Side-chain replacements in a minibinder for a single-stranded DNA-binding protein

The target is the single-stranded DNA-binding protein of a Lentisphaerota bacterium.

Target sequence: MATLRLNQVVLGGNLTRDPVLRRLPSGSSVAEFGLAIDDGYTSKTGEQVKQTCFVDVVVWDRRAESVHAYLHKGDCVIVVGRLTYQSWVNDKGERRSRLRVTAHNLQFVGGGRRSEAEALSDDGAEISDPVEAGAPDDDLPF

Starting minibinder: GLSDEELLNEIQIFMYQRIDRFKDEEERNGEPPSEREKEEFYREAARRFPGFTPEEMREFFEHLSQ

Here is the predicted structure of the unmutated complex.
Amino acid sequence: MATLRLNQVVLGGNLTRDPVLRRLPSGSSVAEFGLAIDDGYTSKTGEQVKQTCFVDVVVWDRRAESVHAYLHKGDCVIVVGRLTYQSWVNDKGERRSRLRVTAHNLQFVGGGRRSEAEALSDDGAEISDPVEAGAPDDDLPF
Amino acid sequence: GLSDEELLNEIQIFMYQRIDRFKDEEERNGEPPSEREKEEFYREAARRFPGFTPEEMREFFEHLSQ
Repeated sequence: MATLRLNQVVLGGNLTRDPVLRRLPSGSSVAEFGLAIDDGYTSKTGEQVKQTCFVDVVVWDRRAESVHAYLHKGDCVIVVGRLTYQSWVNDKGERRSRLRVTAHNLQFVGGGRRSEAEALSDDGAEISDPVEAGAPDDDLPF
Repeated sequence: GLSDEELLNEIQIFMYQRIDRFKDEEERNGEPPSEREKEEFYREAARRFPGFTPEEMREFFEHLSQ
């Protein structure tokens, strides 16, 4: 049986708010922030169409602490991660759902100082380490 | 036992269900939920998910209500 298991996104954008850091009872850290991604295009008639995509991003553990320590509203970041799906049924019996991005790598853009660069290096978790919390399944991407 | 990711997901779903209920009630009644109603929810949430204080649950709720 052939089963294709590919779930990866690469996004670039600006934080819509300061990250919020939480610690779970296990001792793990999680951070959350919103990302605004400008996705405009030029129409067939040459006109600019303005379009912004908004997505929520979840980051775990060492990366969560780095994100919270060094990123603020408006900062630019590149996120590599996977889509994670949430669904529930409300009191009216209606099905609701959301997509989020669980990041397994981040690249700070345009704000690097020596201490910030060291924090990014300390994450150490890159595409070569797919089994961290929130990382995609181990299928090989192209 | 739930993994950390599963636990976060369950907390968020629990929050979204209440956010949906508060939104529906506000639509019906013309008033947002009172601070007392929200504080009662935060205590309820902390009982449902041991290991979090009601203040931490308030922070979850406010973040997801944006």

All structures and binding outcomes here are computed predictions, with no affinity measurements behind them.

With D24E and F60W applied to the starting binder, binding is presumably enhanced. In helix 1, Asp24 forms a salt bridge with target Lys92; the longer Glu24 only rests against that lysine and approaches the like charge of target Glu94. In helix 3, Trp60 lies against target Arg22, as the phenylalanine does. A broad indole suits an arginine partner and may explain the gain, though neither replacement is tested alone. This variant becomes the current lead.

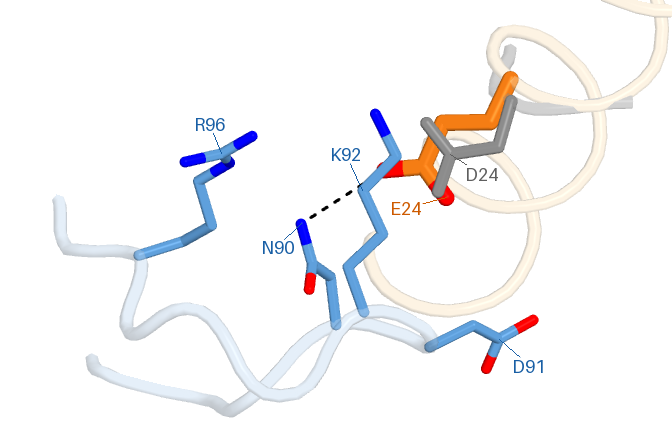
D24E near target Asp91 and Lys92, with the old side chain in gray, the new one in orange and target residues in blue. Dashes in these pictures mark polar contacts in a single prediction; the discussion ignores those that don't recur across predictions.

When E5L and L8V are applied, binding should weaken. Both helix 1 positions touch target Trp60 before and after, but Leu5 gives up the glutamate's salt bridge to target Arg82, and the shorter Val8 touches target Leu24 in place of Val30. Either the missing charge or the reduced reach could be responsible, and the lead stays as it is.

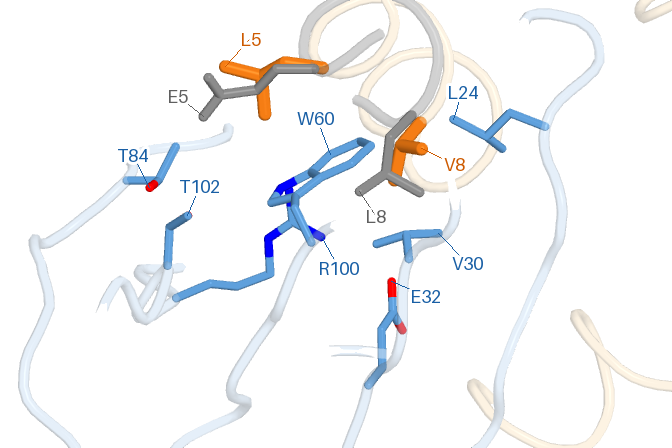
E5L and L8V with target Leu24, Val30 and Trp60.

Evaluating L8K suggests much poorer binding. Lys8 keeps the leucine's contacts with target Val30 and Trp60 and even adds a salt bridge to target Glu32. However, it puts a positive charge beside a hydrophobic patch and near target Arg100, while binder Gln12 loses its hydrogen bonds to target Glu32, Gln86 and Arg100. The ion pair probably cannot repay the cost of placing a charge here, and lysine is rejected.

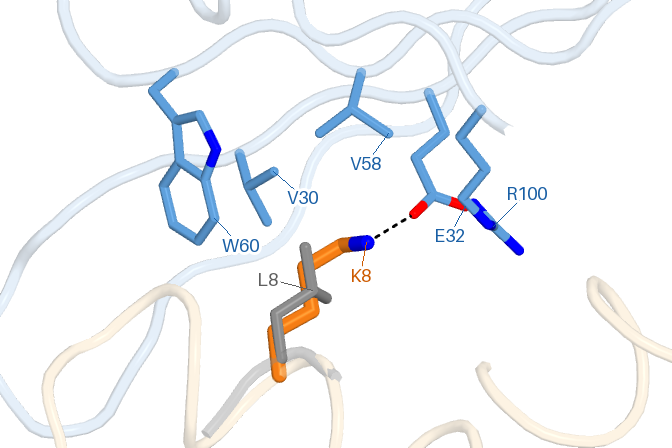
L8K among target Val30, Glu32, Trp60 and Arg100.

The variant with N9I, E24K and E59L is predicted to bind far worse and is discarded. It cannot be placed reliably on the target, so only the old contacts are informative. Isoleucine cannot reproduce the side-chain hydrogen bond from Asn9 to target Gln86, and a lysine at binder position 24 would face target Lys92. Glu59, in helix 3, only grazes target Arg22. The first two changes are plausible liabilities, but the blame cannot be divided.

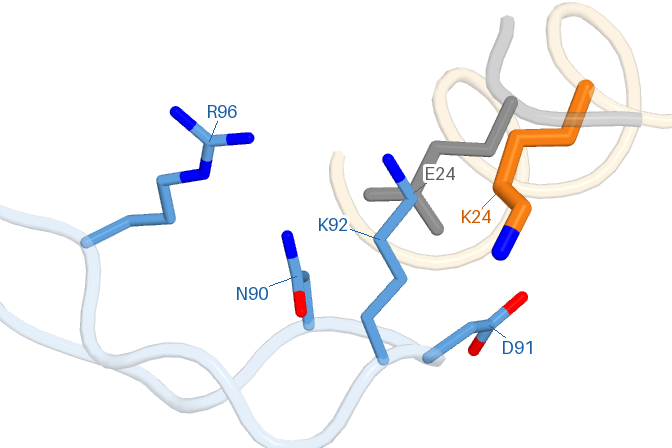
E24K near target Asp91, Lys92 and Arg96.

With R21N and E24Q applied, binding is presumably maintained. Asn21, in helix 1, replaces the arginine's salt bridge to target Asp91 with a hydrogen bond. Gln24 still leans on target Lys92, without the like-charge approach to Glu94. Neutral polar groups appear adequate along this target loop, but they offer no advantage and are not adopted.

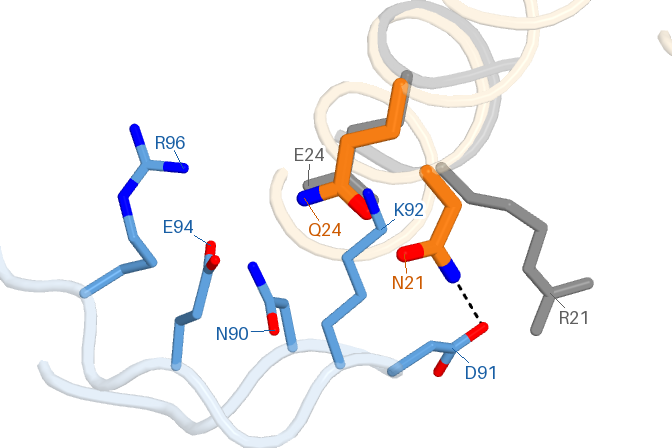
R21N and E24Q beside target Asp91, Lys92 and Glu94.

When E5A, I13L and F52I are applied, binding should weaken sharply. Ala5 loses the salt bridge to target Arg82 and hardly reaches target Trp60. In the binder's loop, Phe52 covers target Leu24 and Pro25, whereas Ile52 meets only the proline. Leu13, in helix 1, keeps the contact with target Trp88 and adds Gln86. The losses at positions 5 and 52 look the likelier causes, and the lead is retained.

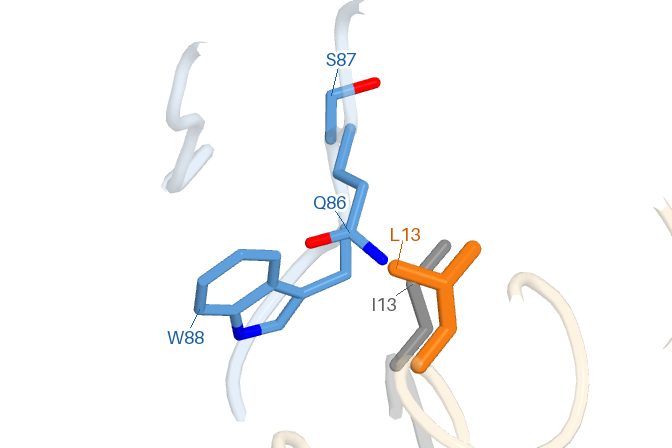
I13L with target Gln86, Ser87 and Trp88.

Modelling I13N with Y16H suggests poorer binding. Asn13 still touches target Trp88 and adds hydrogen bonds to target Gln86 and the Ser87 backbone, while binder Asn9 switches from Gln86 to Arg100. His16, also in helix 1, preserves the tyrosine's packing on target Trp88 and Arg98 and its hydrogen bond to Arg98. The contacts do not explain the decline, though a polar amide may be costly to bury against tryptophan. Neither replacement is kept.

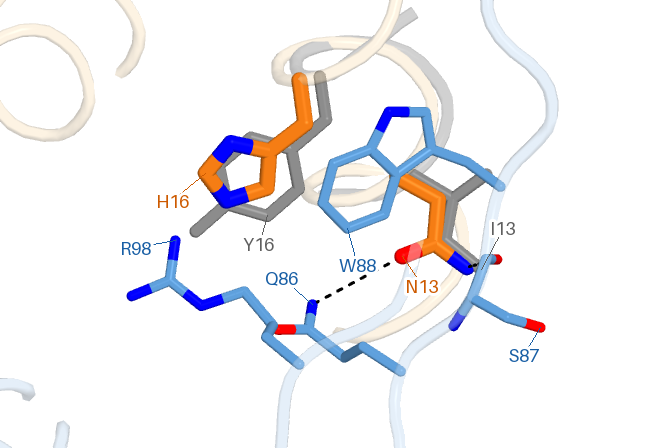
I13N and Y16H around target Gln86, Trp88 and Arg98.

The H63Y variant is expected to bind better. In helix 3 of the lead, His63 rests on target Arg17 and Val20. Tyr63 keeps that packing, extends it to target Glu32 and hydrogen bonds to the Glu32 backbone; binder Gln66 also gains a hydrogen bond to target Arg17. The longer, hydroxyl-tipped ring seems to reach a strand that histidine falls short of in this pose. As the sole replacement it earns the credit, and it joins the current lead.

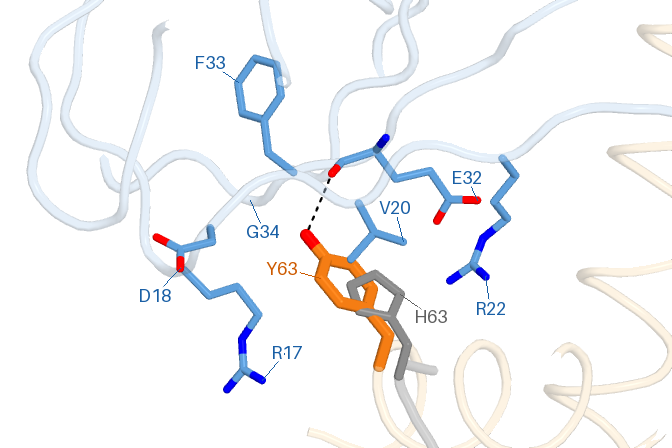
H63Y among target Arg17, Val20 and Glu32.

With L8Y applied, binding is presumably unchanged. Like leucine, Tyr8 sits against target Val30, Val58 and Trp60, and it adds a hydrogen bond to target Glu32. Binder Gln12, however, loses its bonds to target Gln86 and Arg100, which may cancel the benefit. The patch seems to accept a large uncharged side chain much more readily than lysine. The lead keeps leucine.

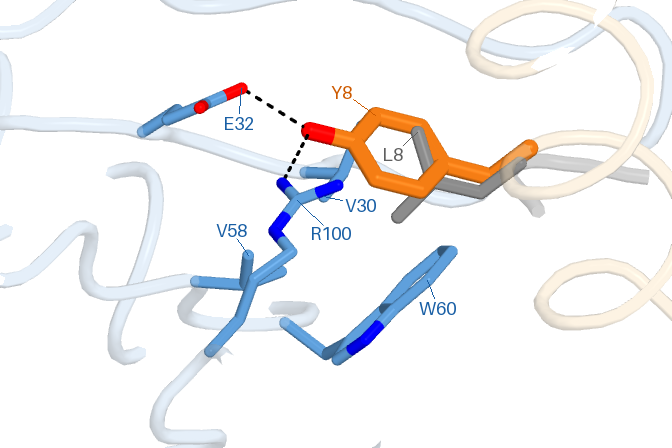
L8Y with target Val30, Glu32, Val58 and Trp60.

When D20N, G51L and W60F are applied, binding should fall steeply. No trustworthy bound arrangement emerges. In the lead, Asp20 of helix 1 hydrogen bonds to target Trp88, loop residue Gly51 brushes target Pro25, and binder Trp60 covers target Arg22. Removing a charge, restricting a flexible loop and shrinking the ring could each contribute, and all are dropped.

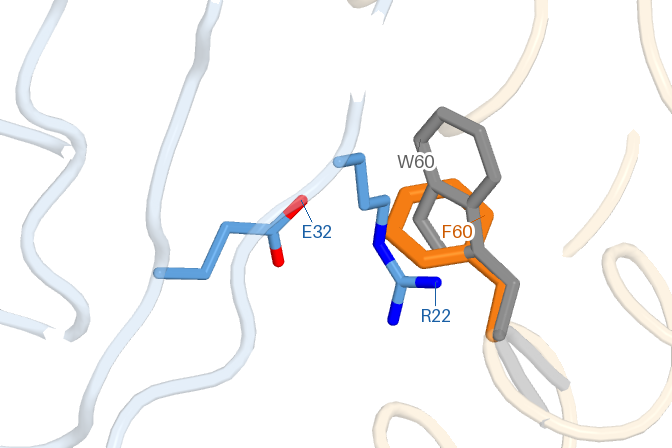
W60F near target Arg22 and Glu32, with the variant superimposed on the earlier design's pose.

Evaluating L8Y, I13A and Q17N together suggests better binding. Tyr8 again fills the hydrophobic patch and bonds to target Glu32. Ala13 retains contact with target Trp88 but leaves Gln86, against which binder Asn9 now packs while bonding to target Arg100. In helix 1, Gln17 lies on Trp88 and bonds to the target Val89 backbone; the shorter Asn17 bonds to Trp88 itself and touches target Asn90. Since L8Y alone is neutral, the gain seems to need one or both smaller residues, perhaps because they let the helix settle better. All three enter the current lead.

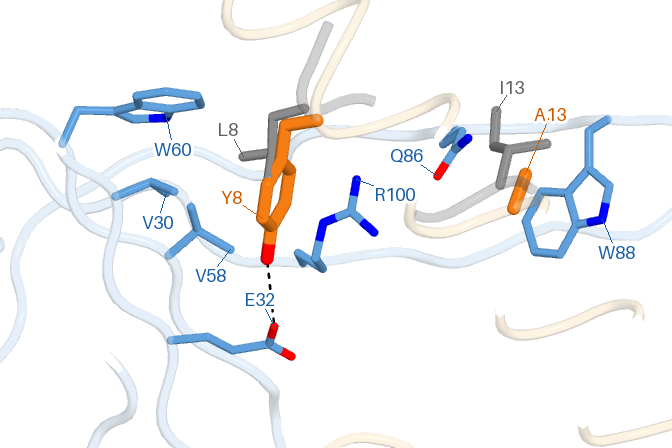
L8Y and I13A with target Val30, Glu32, Trp60, Gln86 and Trp88.

The variant carrying E10D, R21Q and W60M is predicted to bind much worse. In helix 1, Asp10 loses the glutamate's faint contact with target Gln86, and Gln21 trades the salt bridge to target Asp91 for a hydrogen bond. Met60 still touches target Arg22, but without an aromatic face, and binder Tyr63 loses a bond to the target Asp18 backbone. Given the earlier tolerance of a neutral residue at position 21, losing the indole is the main suspect. The lead stands.

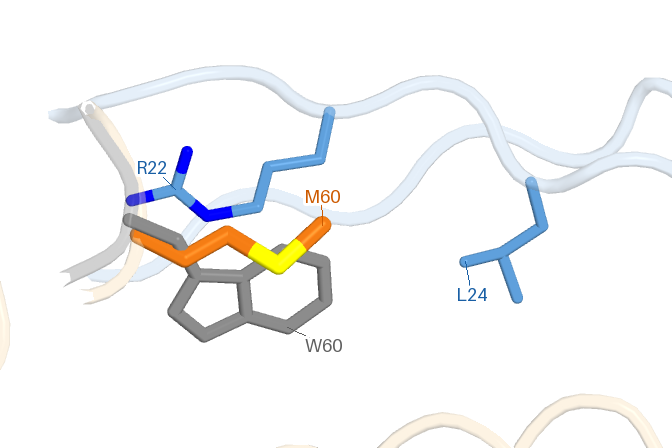
W60M beside target Arg22 and Leu24.

With Y16H, L64S and Q66R applied, binding is presumably maintained. His16 stays against target Trp88 and Arg98, though without the hydrogen bond to Arg98. Position 64, in helix 3, hardly meets the target as either leucine or serine, and the terminal Arg66 approaches the like charge of target Arg17. The tolerance of histidine here points toward Asn13 as the earlier problem, although the background differs. Nothing is carried forward.

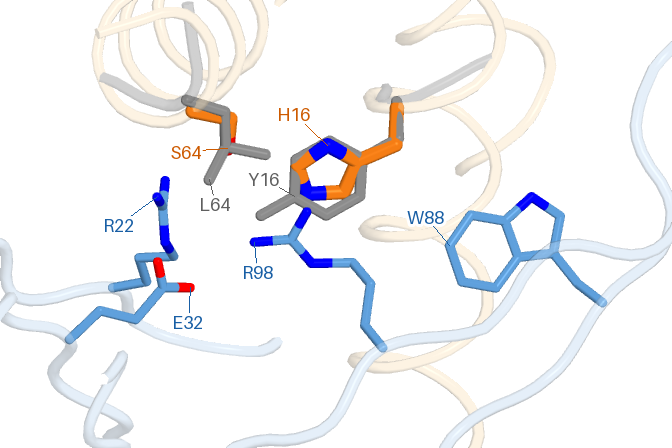
Y16H and L64S with target Arg22, Glu32, Trp88 and Arg98.

When L64F and Q66E are applied, binding should weaken. Like their predecessors, Phe64 only skims target Glu32 and Glu66 only skims target Arg17, so the added acid forms no salt bridge. Meanwhile binder Tyr63 loses backbone-mediated hydrogen bonds with target Arg17 and Asp18. The harm may therefore come indirectly, through a disturbed neighbor, and the pair is set aside.

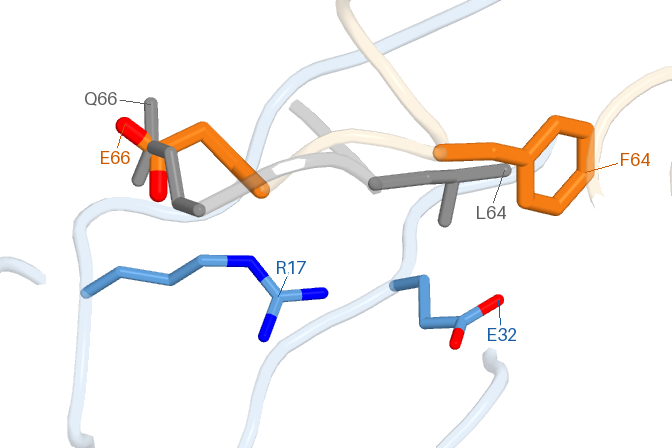
L64F and Q66E near target Arg17 and Glu32.

Modelling D4T with W60Y suggests much poorer binding. Near the start of helix 1, Asp4 hydrogen bonds to target Ser26 and Ser28; Thr4 keeps the packing on target Leu24 and Trp60 but loses the Ser28 bond. Tyr60 actually gains contacts, adding target Val20 and Glu32 and bonding to Arg22 and Glu32. More contacts evidently need not improve a prediction. The missing carboxylate, the missing indole or both may outweigh them, and the lead is unchanged.

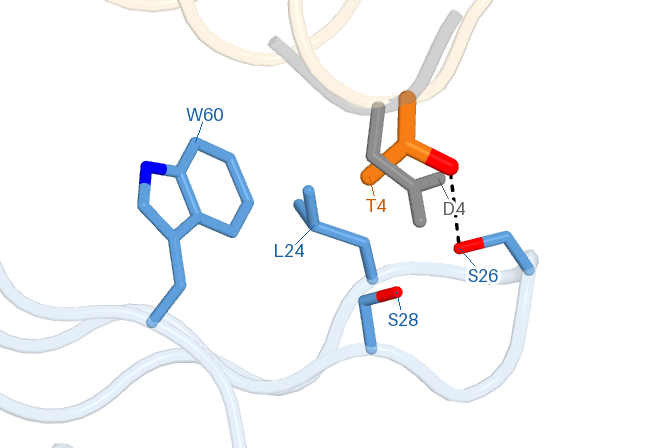
D4T with target Leu24, Ser26, Ser28 and Trp60.

The R21H variant is expected to bind about as well as the lead. His21 gives up the salt bridge to target Asp91 and finds no lasting partner. This isolated change suggests that the ion pair contributes little, as is common where water competes for charged groups. Arginine stays.

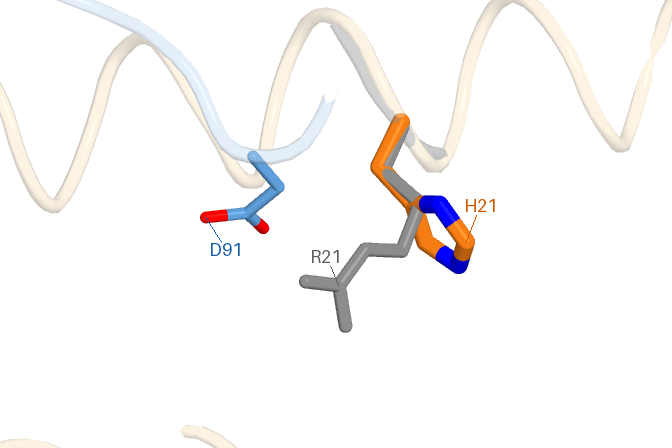
R21H beside target Asp91.

With N9Q applied, binding is presumably maintained. Gln9 preserves the packing and backbone hydrogen bond with target Gln86 but loses the bond to target Arg100, which binder Gln12 now leans against. Either amide appears to suit this polar site, and asparagine remains.

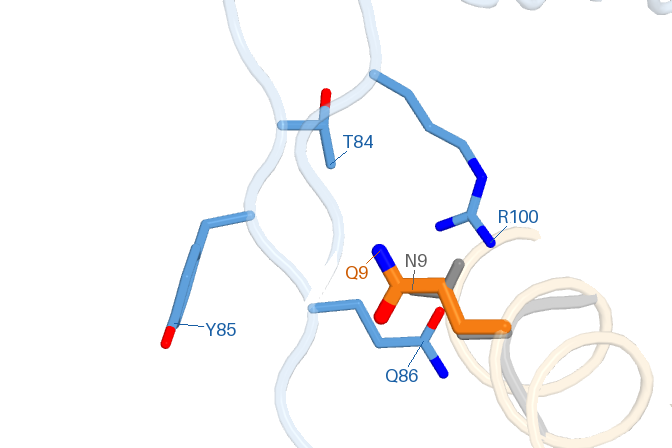
N9Q near target Gln86 and Arg100.

The best design overall carries L8Y, I13A, Q17N, D24E, F60W and H63Y. It is predicted to bind far better than the starting binder, with a confidently modelled interface.

Final minibinder: GLSDEELYNEIQAFMYNRIDRFKEEEERNGEPPSEREKEEFYREAARRFPGFTPEEMREWFEYLSQ

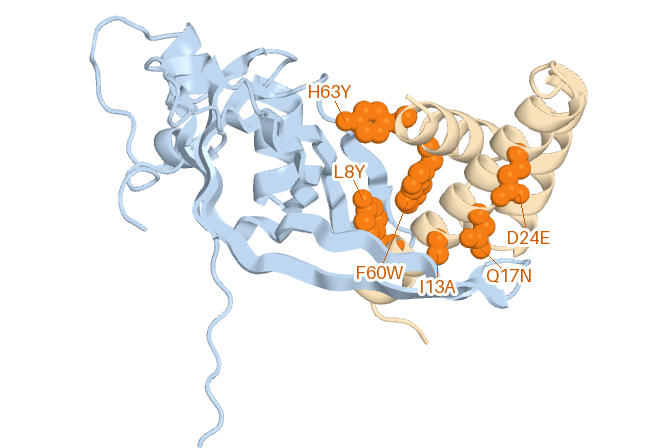
The final complex, with the target in pale blue, the binder in pale orange and side chains that differ from the start as orange spheres.

The predictions favor a binder whose helix 1 lies along the target's strands. Position 8 wants a large uncharged side chain, leucine or tyrosine, against target Val30, Val58 and Trp60. Around target Trp88, the favored combination is Ala13 and Asn17, alongside Tyr8, with a tyrosine or histidine ring at position 16 reaching target Arg98. An amide suits position 9 beside target Gln86. In helix 3, the clearest single gain is Tyr63 across target Arg17, Val20 and Glu32. Binder Trp60 on target Arg22 also seems important, since every variant lacking it fares worse, although each has other changes too.

On similarly shared evidence, the predictions favor keeping binder Asp4 by target Ser26 and Ser28, Glu5 by target Trp60, Phe52 on target Leu24 and Pro25, and Asp20, which finally pairs with target Arg96. Positions 21 and 24 form salt bridges with target Asp91 and Lys92 but tolerate neutral polar residues. The firmest thing to avoid is lysine at position 8; asparagine at 13, lysine at 24 and the Phe64–Glu66 pair are also suspect.